# A minibinder for an anti-sigma factor antagonist

Our target is an anti-sigma factor antagonist from Thermomonosporaceae.

Target sequence: MTAVDMVVFESDRHTTVLLSGELDRASCPEVRSRLRELVHRPLVLDVSGVEFFDADGLRTLHQCACSCQAKGTALALVGMRPFPARLCRILGLDKHIPMCESTEEALWCLLPRTDDEIRDWLSG

Starting binder: MTAEQAVVLLLLVQALLKDNPEDIDKINFYLDKVAKFLGGYTAEEIKNNIDKIHRIVYKKAKKEHFAQ

Folding the sequences together gives this model.
């Protein structure tokens, strides 16, 4: 039994994963195993439901971002709570993992812009 | 030292124990500071119970963060 739940939503251009519960030494092996299958696509990882991170939990997020980069994709985090976000800033993890305020912001960073999207943006 | 600082030191010790367990001096330096903060534990006791102690200090630090 793990203290973490994962829900995976796949779309044409990206994957979104919702995590909830606790991301720690006990739950991380399952999370890493499942995330390994998803790093071949741009990945939005929603951690708004995660109540506790230990060092293995934070390492799992960093390793996932590195794995995405190695595949030519990227990871973006959404919804990290204020206290663990502060811990990440103290530890410098925010320099290695994009932390976004919303899924919309995350998708803007992760997905390439089309010519039509740029044209619409410029016409305002 | 604050509870938040103790959480940061415990995170660093957990990482060191996994990646660089031979760095005994740094591990013990951090554990001694946490032991002084807690007041009732030795560095060895904290190391041997680090997962449980980390959760206790994390909850205290989180409560203090939101109380300010």
């Amino acid at each position: 039994m793990t203290a973490v739940d994962m829900v995976v939503f796949e779309s044409d251009r990206h994957t979104t994963v919702l995590l909830s519960g606790e991301l720690d030494r006990a739950s991380c092996p399952e999370v890493r195993s499942r995330l390994r299958e998803l790093v071949h696509r741009p990945l939005v990882l929603d951690v708004s439901g995660v109540e506790f991170f230990d060092a293995d939990g934070l390492r799992t997020l960093h390793q996932c971002a590195c794995s995405c980069q190695a595949k030519g994709t990227a990871l973006a985090l959404v919804g990290m709570r204020p206290f663990p976000a502060r811990l990440c800033r103290i530890l410098g993890l925010d320099k290695h993992i994009p932390m976004c305020e919303s899924t919309e912001e995350a998708l803007w960073c992760l997905l390439p812009r089309t010519d039509d999207e740029i044209r619409d943006w410029l016409s305002g | 030292m604050t509870a938040e600082q103790a959480v940061v030191l415990l995170l660093l010790v957990q990482a060191l124990l996994k990646d660089n367990p031979e760095d005994i001096d740094k591990i013990n330096f951090y554990l001694d500071k946490v032991a002084k903060f807690l007041g009732g534990y030795t560095a060895e006791e904290i190391k041997n119970n680090i997962d449980k102690i980390h959760r206790i200090v994390y909850k205290k630090a989180k409560k203090e963060h939101f109380a300010q």

Every structure and effect we discuss comes from comparing computer-predicted interfaces, and none is measured.

## The charged contacts of helices 1 and 3

We begin with two binder edits, valine 7 to proline and aspartate 51 to tyrosine. Val7, in helix 1, rests against target Leu87, while Asp51, in helix 3, forms a salt bridge with target Arg25 and sits near target Asp54. Applied to this binder, the pair is predicted to be detrimental to binding, so the starting design remains our parent sequence, the best so far. Pro7 touches target Phe83 and Leu87, and Tyr51 lies against Arg25. Proline may distort the helix, or the lost salt bridge may matter; we cannot separate the two.

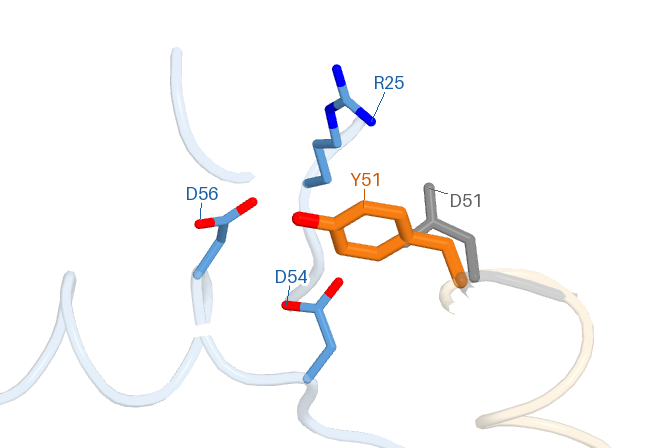
Aspartate 51 to tyrosine, with the old side chain gray, the new one orange, and target Arg25, Asp54 and Asp56 blue. Only one of the repeated predictions is pictured each time, with dashes for its possible hydrogen bonds; only those that persist from model to model count as bonds in the text.

Next comes arginine 55 to tryptophan. In helix 3, Arg55 pairs with target Glu22 and Asp24 and leans on target Phe52. In the model, this edit seems strongly unfavorable to binding. Trp55 still meets Phe52, so the likely problem is that neither acidic residue gets a polar partner in return.

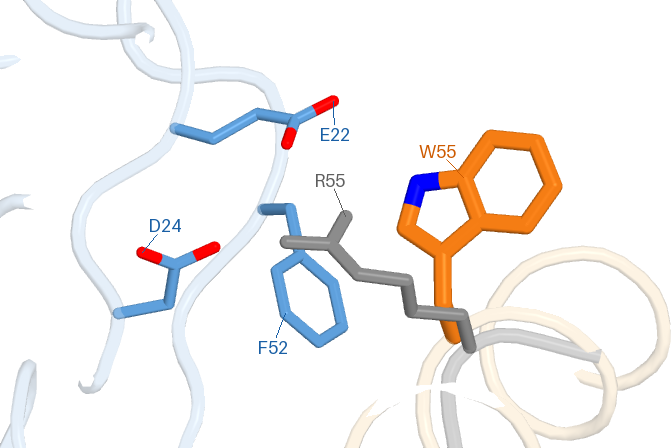
Arginine 55 to tryptophan, beside target Glu22, Asp24 and Phe52.

Now take arginine 55 to glutamine with lysine 62 to phenylalanine. Arg55 holds those salt bridges, and binder Lys62 lies against target Phe83. What is modeled here appears to impair binding severely. Neither new side chain can be placed reliably, so contacts cannot tell us why.

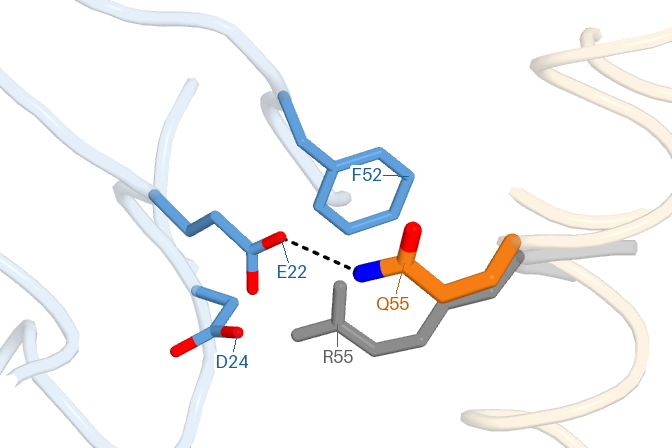
Arginine 55 to glutamine, with target Glu22, Asp24 and Phe52.

What about lysine 18 to arginine? In helix 1, Lys18 pairs with target Asp56, close to the target's positive Arg32 and Arg59. The edit is predicted to be neutral for binding, and we keep lysine. Arg18 adds packing against Arg59, but the balance of attraction and repulsion probably changes little.

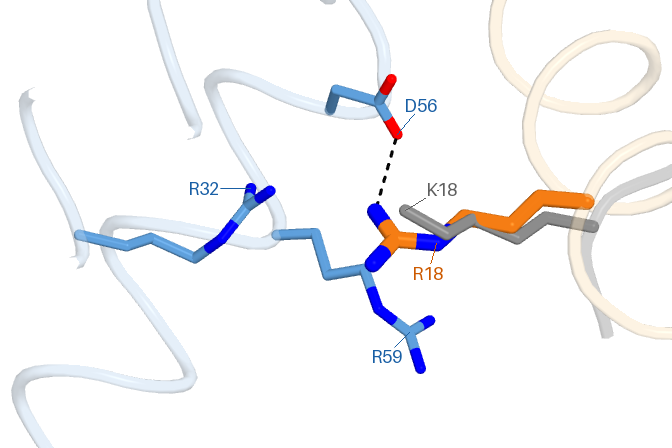
Lysine 18 to arginine, among target Arg32, Asp56 and Arg59.

The next variant combines glutamine 14 to serine with arginine 55 to valine. Gln14, in helix 1, touches target Ala55 and hydrogen-bonds to its backbone; Arg55 engages the target's acidic pair. Placed in the parent sequence, these edits seem highly unfavorable to predicted binding. Their modeled positions are uncertain, and we cannot assign the loss to either alone.

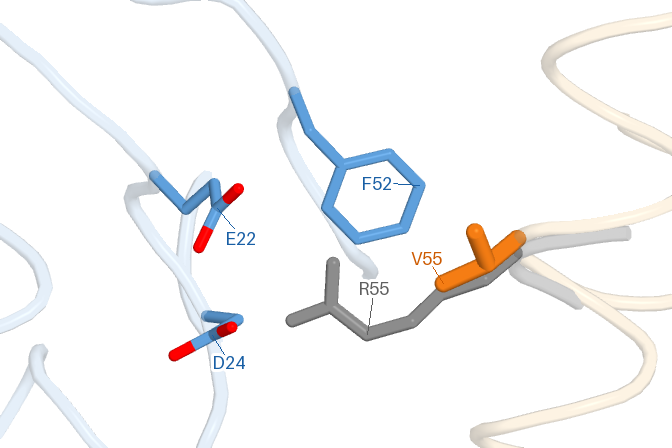
Arginine 55 to valine, near target Glu22, Asp24 and Phe52.

## Around target Phe83, Asp56 and Phe52

Consider phenylalanine 66 to tyrosine, near the end of helix 3, where Phe66 makes no lasting target contact. This modeled edit appears to enhance binding, and it enters the parent sequence. Tyr66 settles against target Pro82 and Phe83 and hydrogen-bonds to the Phe83 backbone, while binder His65 gains contact with target Pro82 and Arg86. In this background, the added hydroxyl plausibly helps seat the helix end.

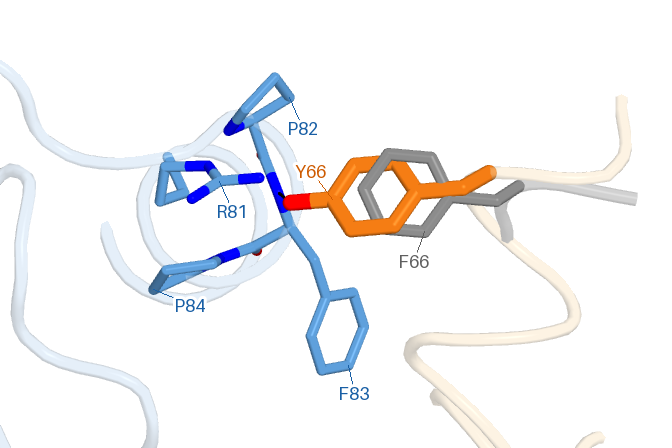
Phenylalanine 66 to tyrosine, beside target Arg81, Pro82, Phe83 and Pro84.

With Tyr66 in place, we revisit lysine 18 to arginine, the lysine still paired with target Asp56. This is again predicted to be neutral for binding and is left behind. Arg18 keeps the salt bridge and leans on target Arg59, but presumably still pays for its positive neighbors.

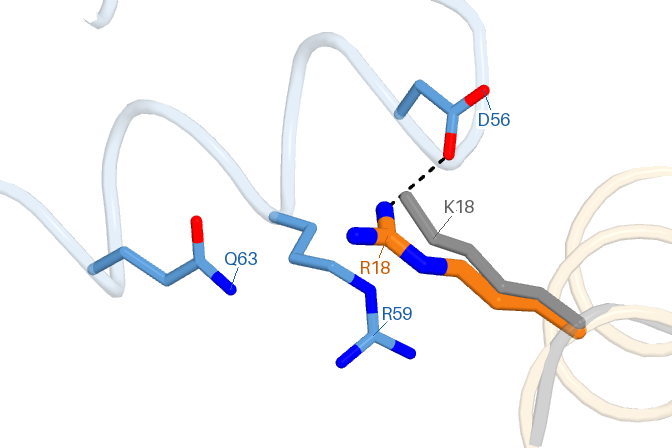
Lysine 18 to arginine, with target Asp56, Arg59 and Gln63.

We turn to glutamate 4 to proline. Early in helix 1, Glu4 touches target Arg86 and Ile90 and forms a salt bridge with that arginine. In the prediction, the edit seems very unfavorable to binding. Pro4 touches target Phe83 and Arg86, but the salt bridge and Ile90 contact disappear, and binder Tyr66 loses its packing against Phe83. Both the missing charge and proline's constrained backbone could contribute.

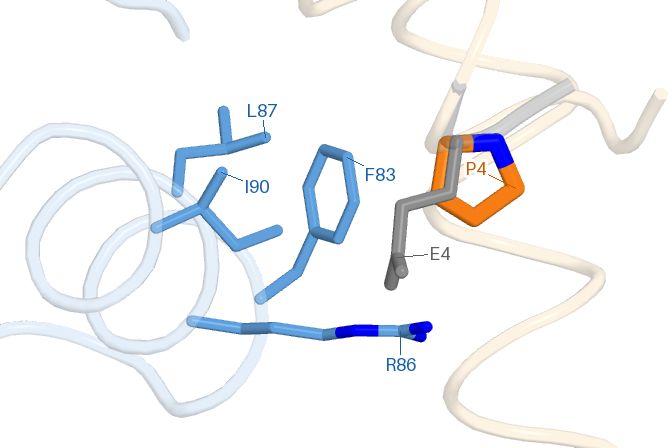
Glutamate 4 to proline, near target Phe83, Arg86, Leu87 and Ile90.

Here are two edits in helix 3, histidine 54 to tyrosine and histidine 65 to phenylalanine. His54 contacts target Phe52 and Asp54; His65 contacts target Pro82, Phe83 and Arg86. Modeled together, they appear to enhance binding, and both are carried forward. Tyr54 keeps its partners and also reaches target Phe53, hydrogen-bonding to its backbone. Phe65 offers the same neighbors a more hydrophobic ring. Either edit, or both, could supply the gain.

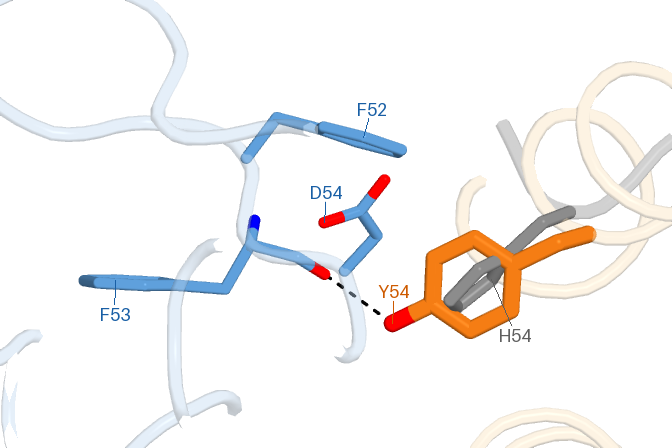
Histidine 54 to tyrosine, against target Phe52, Phe53 and Asp54.

Now try tyrosine 66 to leucine, replacing the ring that meets target Pro82 and Phe83. Applied to this binder, the edit is predicted to be neutral for binding, so tyrosine stays. Leu66 loses both the packing and the hydrogen bond, which leaves the result unexplained by contacts. Perhaps the position matters less once binder Tyr54 and Phe65 are present.

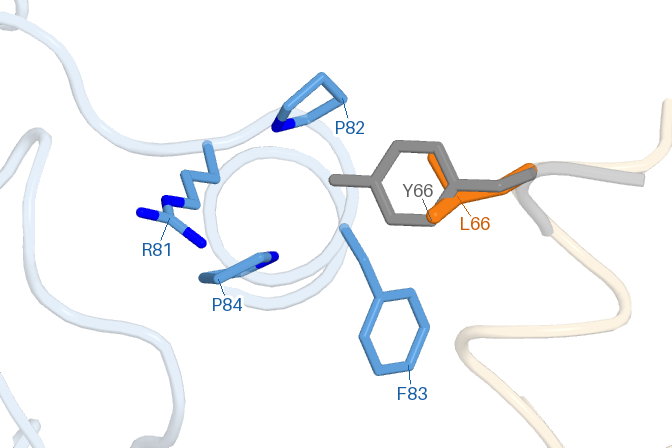
Tyrosine 66 to leucine, with target Arg81, Pro82, Phe83 and Pro84.

## The polar contacts and the rim

Back in helix 1, we have glutamine 14 to aspartate, at the residue that hydrogen-bonds to target Ala55. It seems inconsequential for predicted binding, and the parent sequence stands. Asp14 still touches Ala55, but gives up the bond and approaches the like charge of target Asp56. Meanwhile binder Leu11 trades target Asp54 for Leu91, and binder Lys18 is no longer near target Arg32. These shifts may offset one another.

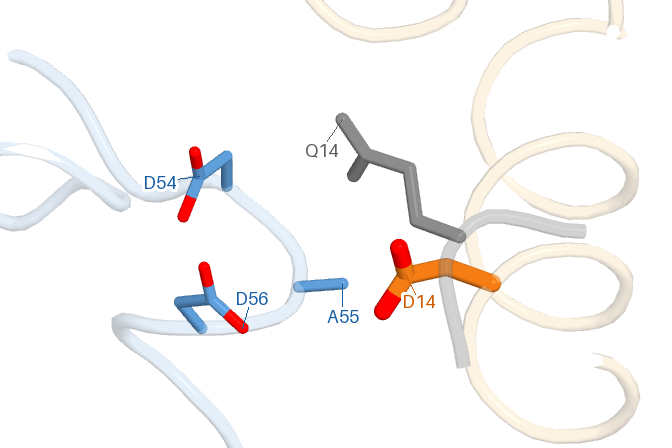
Glutamine 14 to aspartate, beside target Asp54, Ala55 and Asp56.

The next variant pairs arginine 55 to tyrosine with tyrosine 66 to methionine. Arg55 bridges to target Glu22 and Asp24, and Tyr66 rests on target Pro82 and Phe83. What is modeled appears to leave binding about the same, and neither edit is kept. Met66 has no stable contact, while Tyr55 lies on target Phe52 and hydrogen-bonds to Glu22. That bond may supply what tryptophan lacked, although the parent sequence has also changed since then.

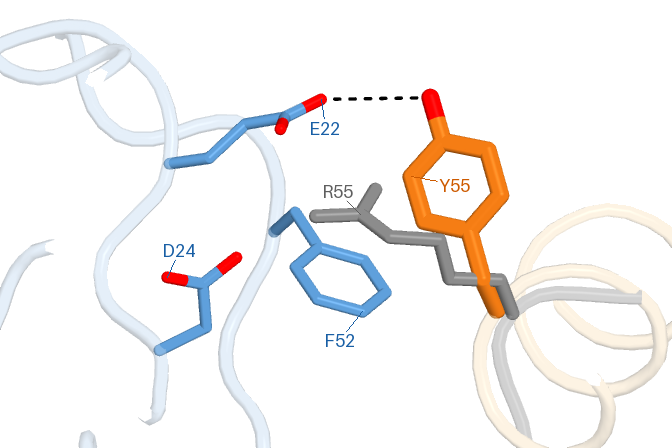
Arginine 55 to tyrosine, with target Glu22, Asp24 and Phe52.

Take aspartate 51 to threonine, where Asp51 pairs with target Arg25 near target Asp54. This edit is predicted to be neutral for binding, and aspartate remains. Thr51 has no regular partner, so losing an attraction and a repulsion together may roughly cancel.

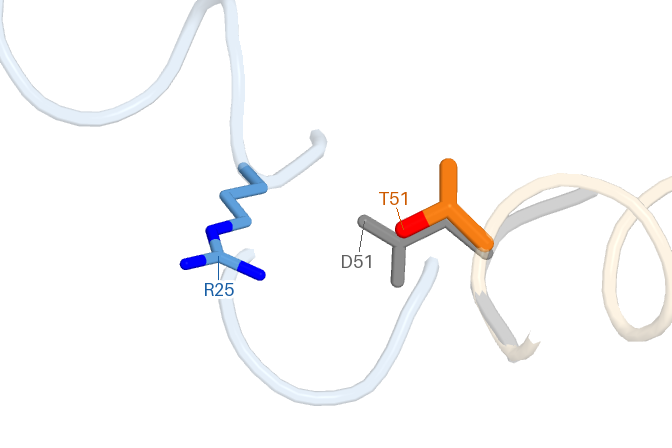
Aspartate 51 to threonine, near target Arg25.

Then we have phenylalanine 29 to glutamate with tyrosine 66 to aspartate. Phe29, in helix 2, has no consistent target contact, whereas Tyr66 meets target Pro82 and Phe83. In the model, the pair seems inconsequential for binding, and it is not retained. Neither new residue engages the target, again suggesting that this parent sequence can spare Tyr66.

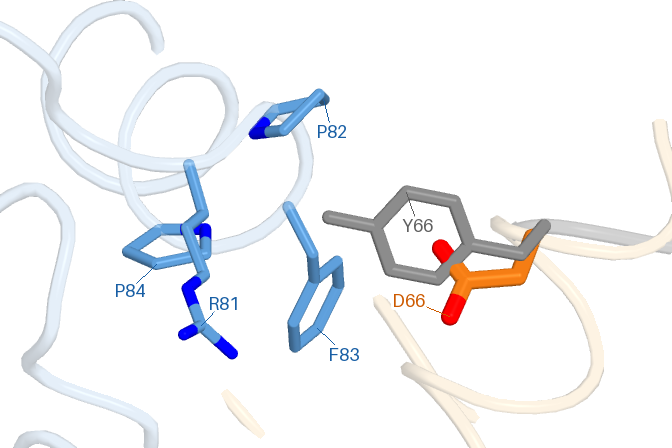
Tyrosine 66 to aspartate, beside target Arg81, Pro82, Phe83 and Pro84.

What about alanine 15 to serine? In helix 1, Ala15 only grazes target Ala55 and Arg59. The modeled edit appears to leave binding unaffected, so we keep alanine. Ser15 brushes the same residues, and its hydroxyl apparently adds little.

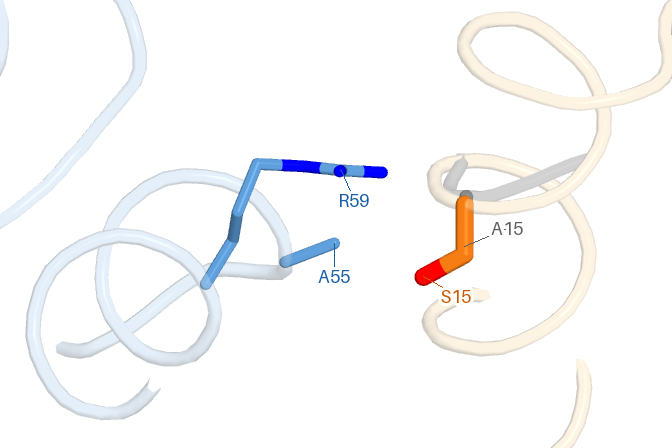
Alanine 15 to serine, with target Ala55 and Arg59.

On the same helix comes leucine 12 to asparagine, where Leu12 just reaches target Leu91. The edit is predicted to be neutral for binding and is not adopted. Asn12 loses that faint contact, which was probably contributing little.

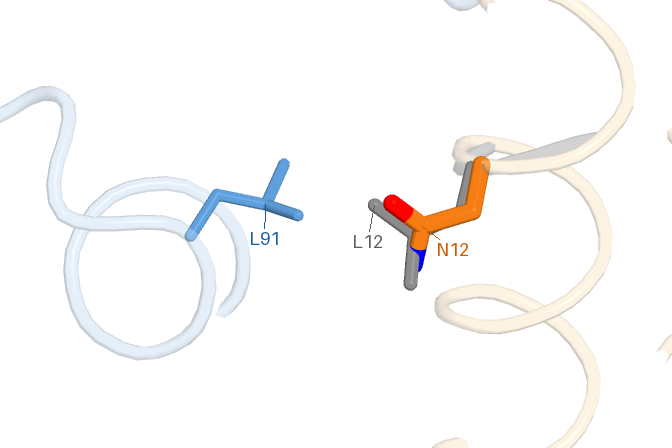
Leucine 12 to asparagine, near target Leu91.

## The interface as a whole

The best design carries phenylalanine 66 to tyrosine, histidine 54 to tyrosine and histidine 65 to phenylalanine. It is predicted to bind far better than the start, and its interface is modeled with confidence.

Final binder: MTAEQAVVLLLLVQALLKDNPEDIDKINFYLDKVAKFLGGYTAEEIKNNIDKIYRIVYKKAKKEFYAQ

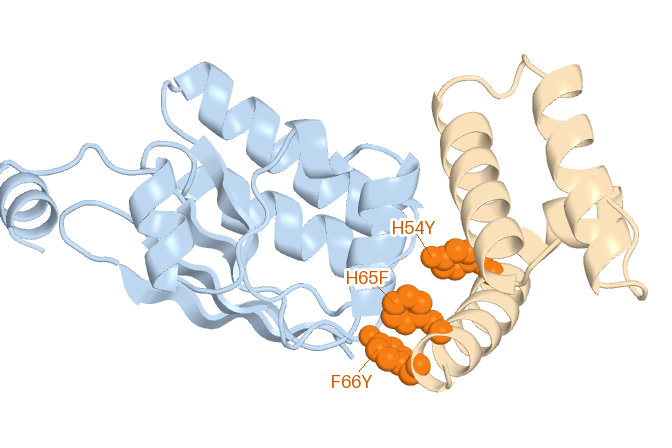
The final complex, with the target pale blue, the binder pale orange, and side chains that differ from the start as orange spheres.

So what does this target want? The predictions favor aromatic side chains along binder helix 3: Tyr54 at target Phe52 and Phe53, and Phe65 and Tyr66 at target Pro82 and Phe83, with both tyrosines bonding to the target's backbone. Tyr54 and Phe65 share their credit, and Tyr66 becomes replaceable once they arrive. Binder Val7, Val8, Leu11 and Tyr58 provide further hydrophobic packing, although none is edited alone.

The predictions also favor binder Glu4 opposite target Arg86, and a side chain at binder position 55 that both covers target Phe52 and offers target Glu22 a polar partner. Arginine does this, as does tyrosine in the later background. Binder positions 12, 14, 15, 18, 29 and 51 each tolerate a substitution without gain. What the predictions advise against is proline early in helix 1, most clearly at position 4, and edits at position 55 that leave the target's acidic pair without a partner.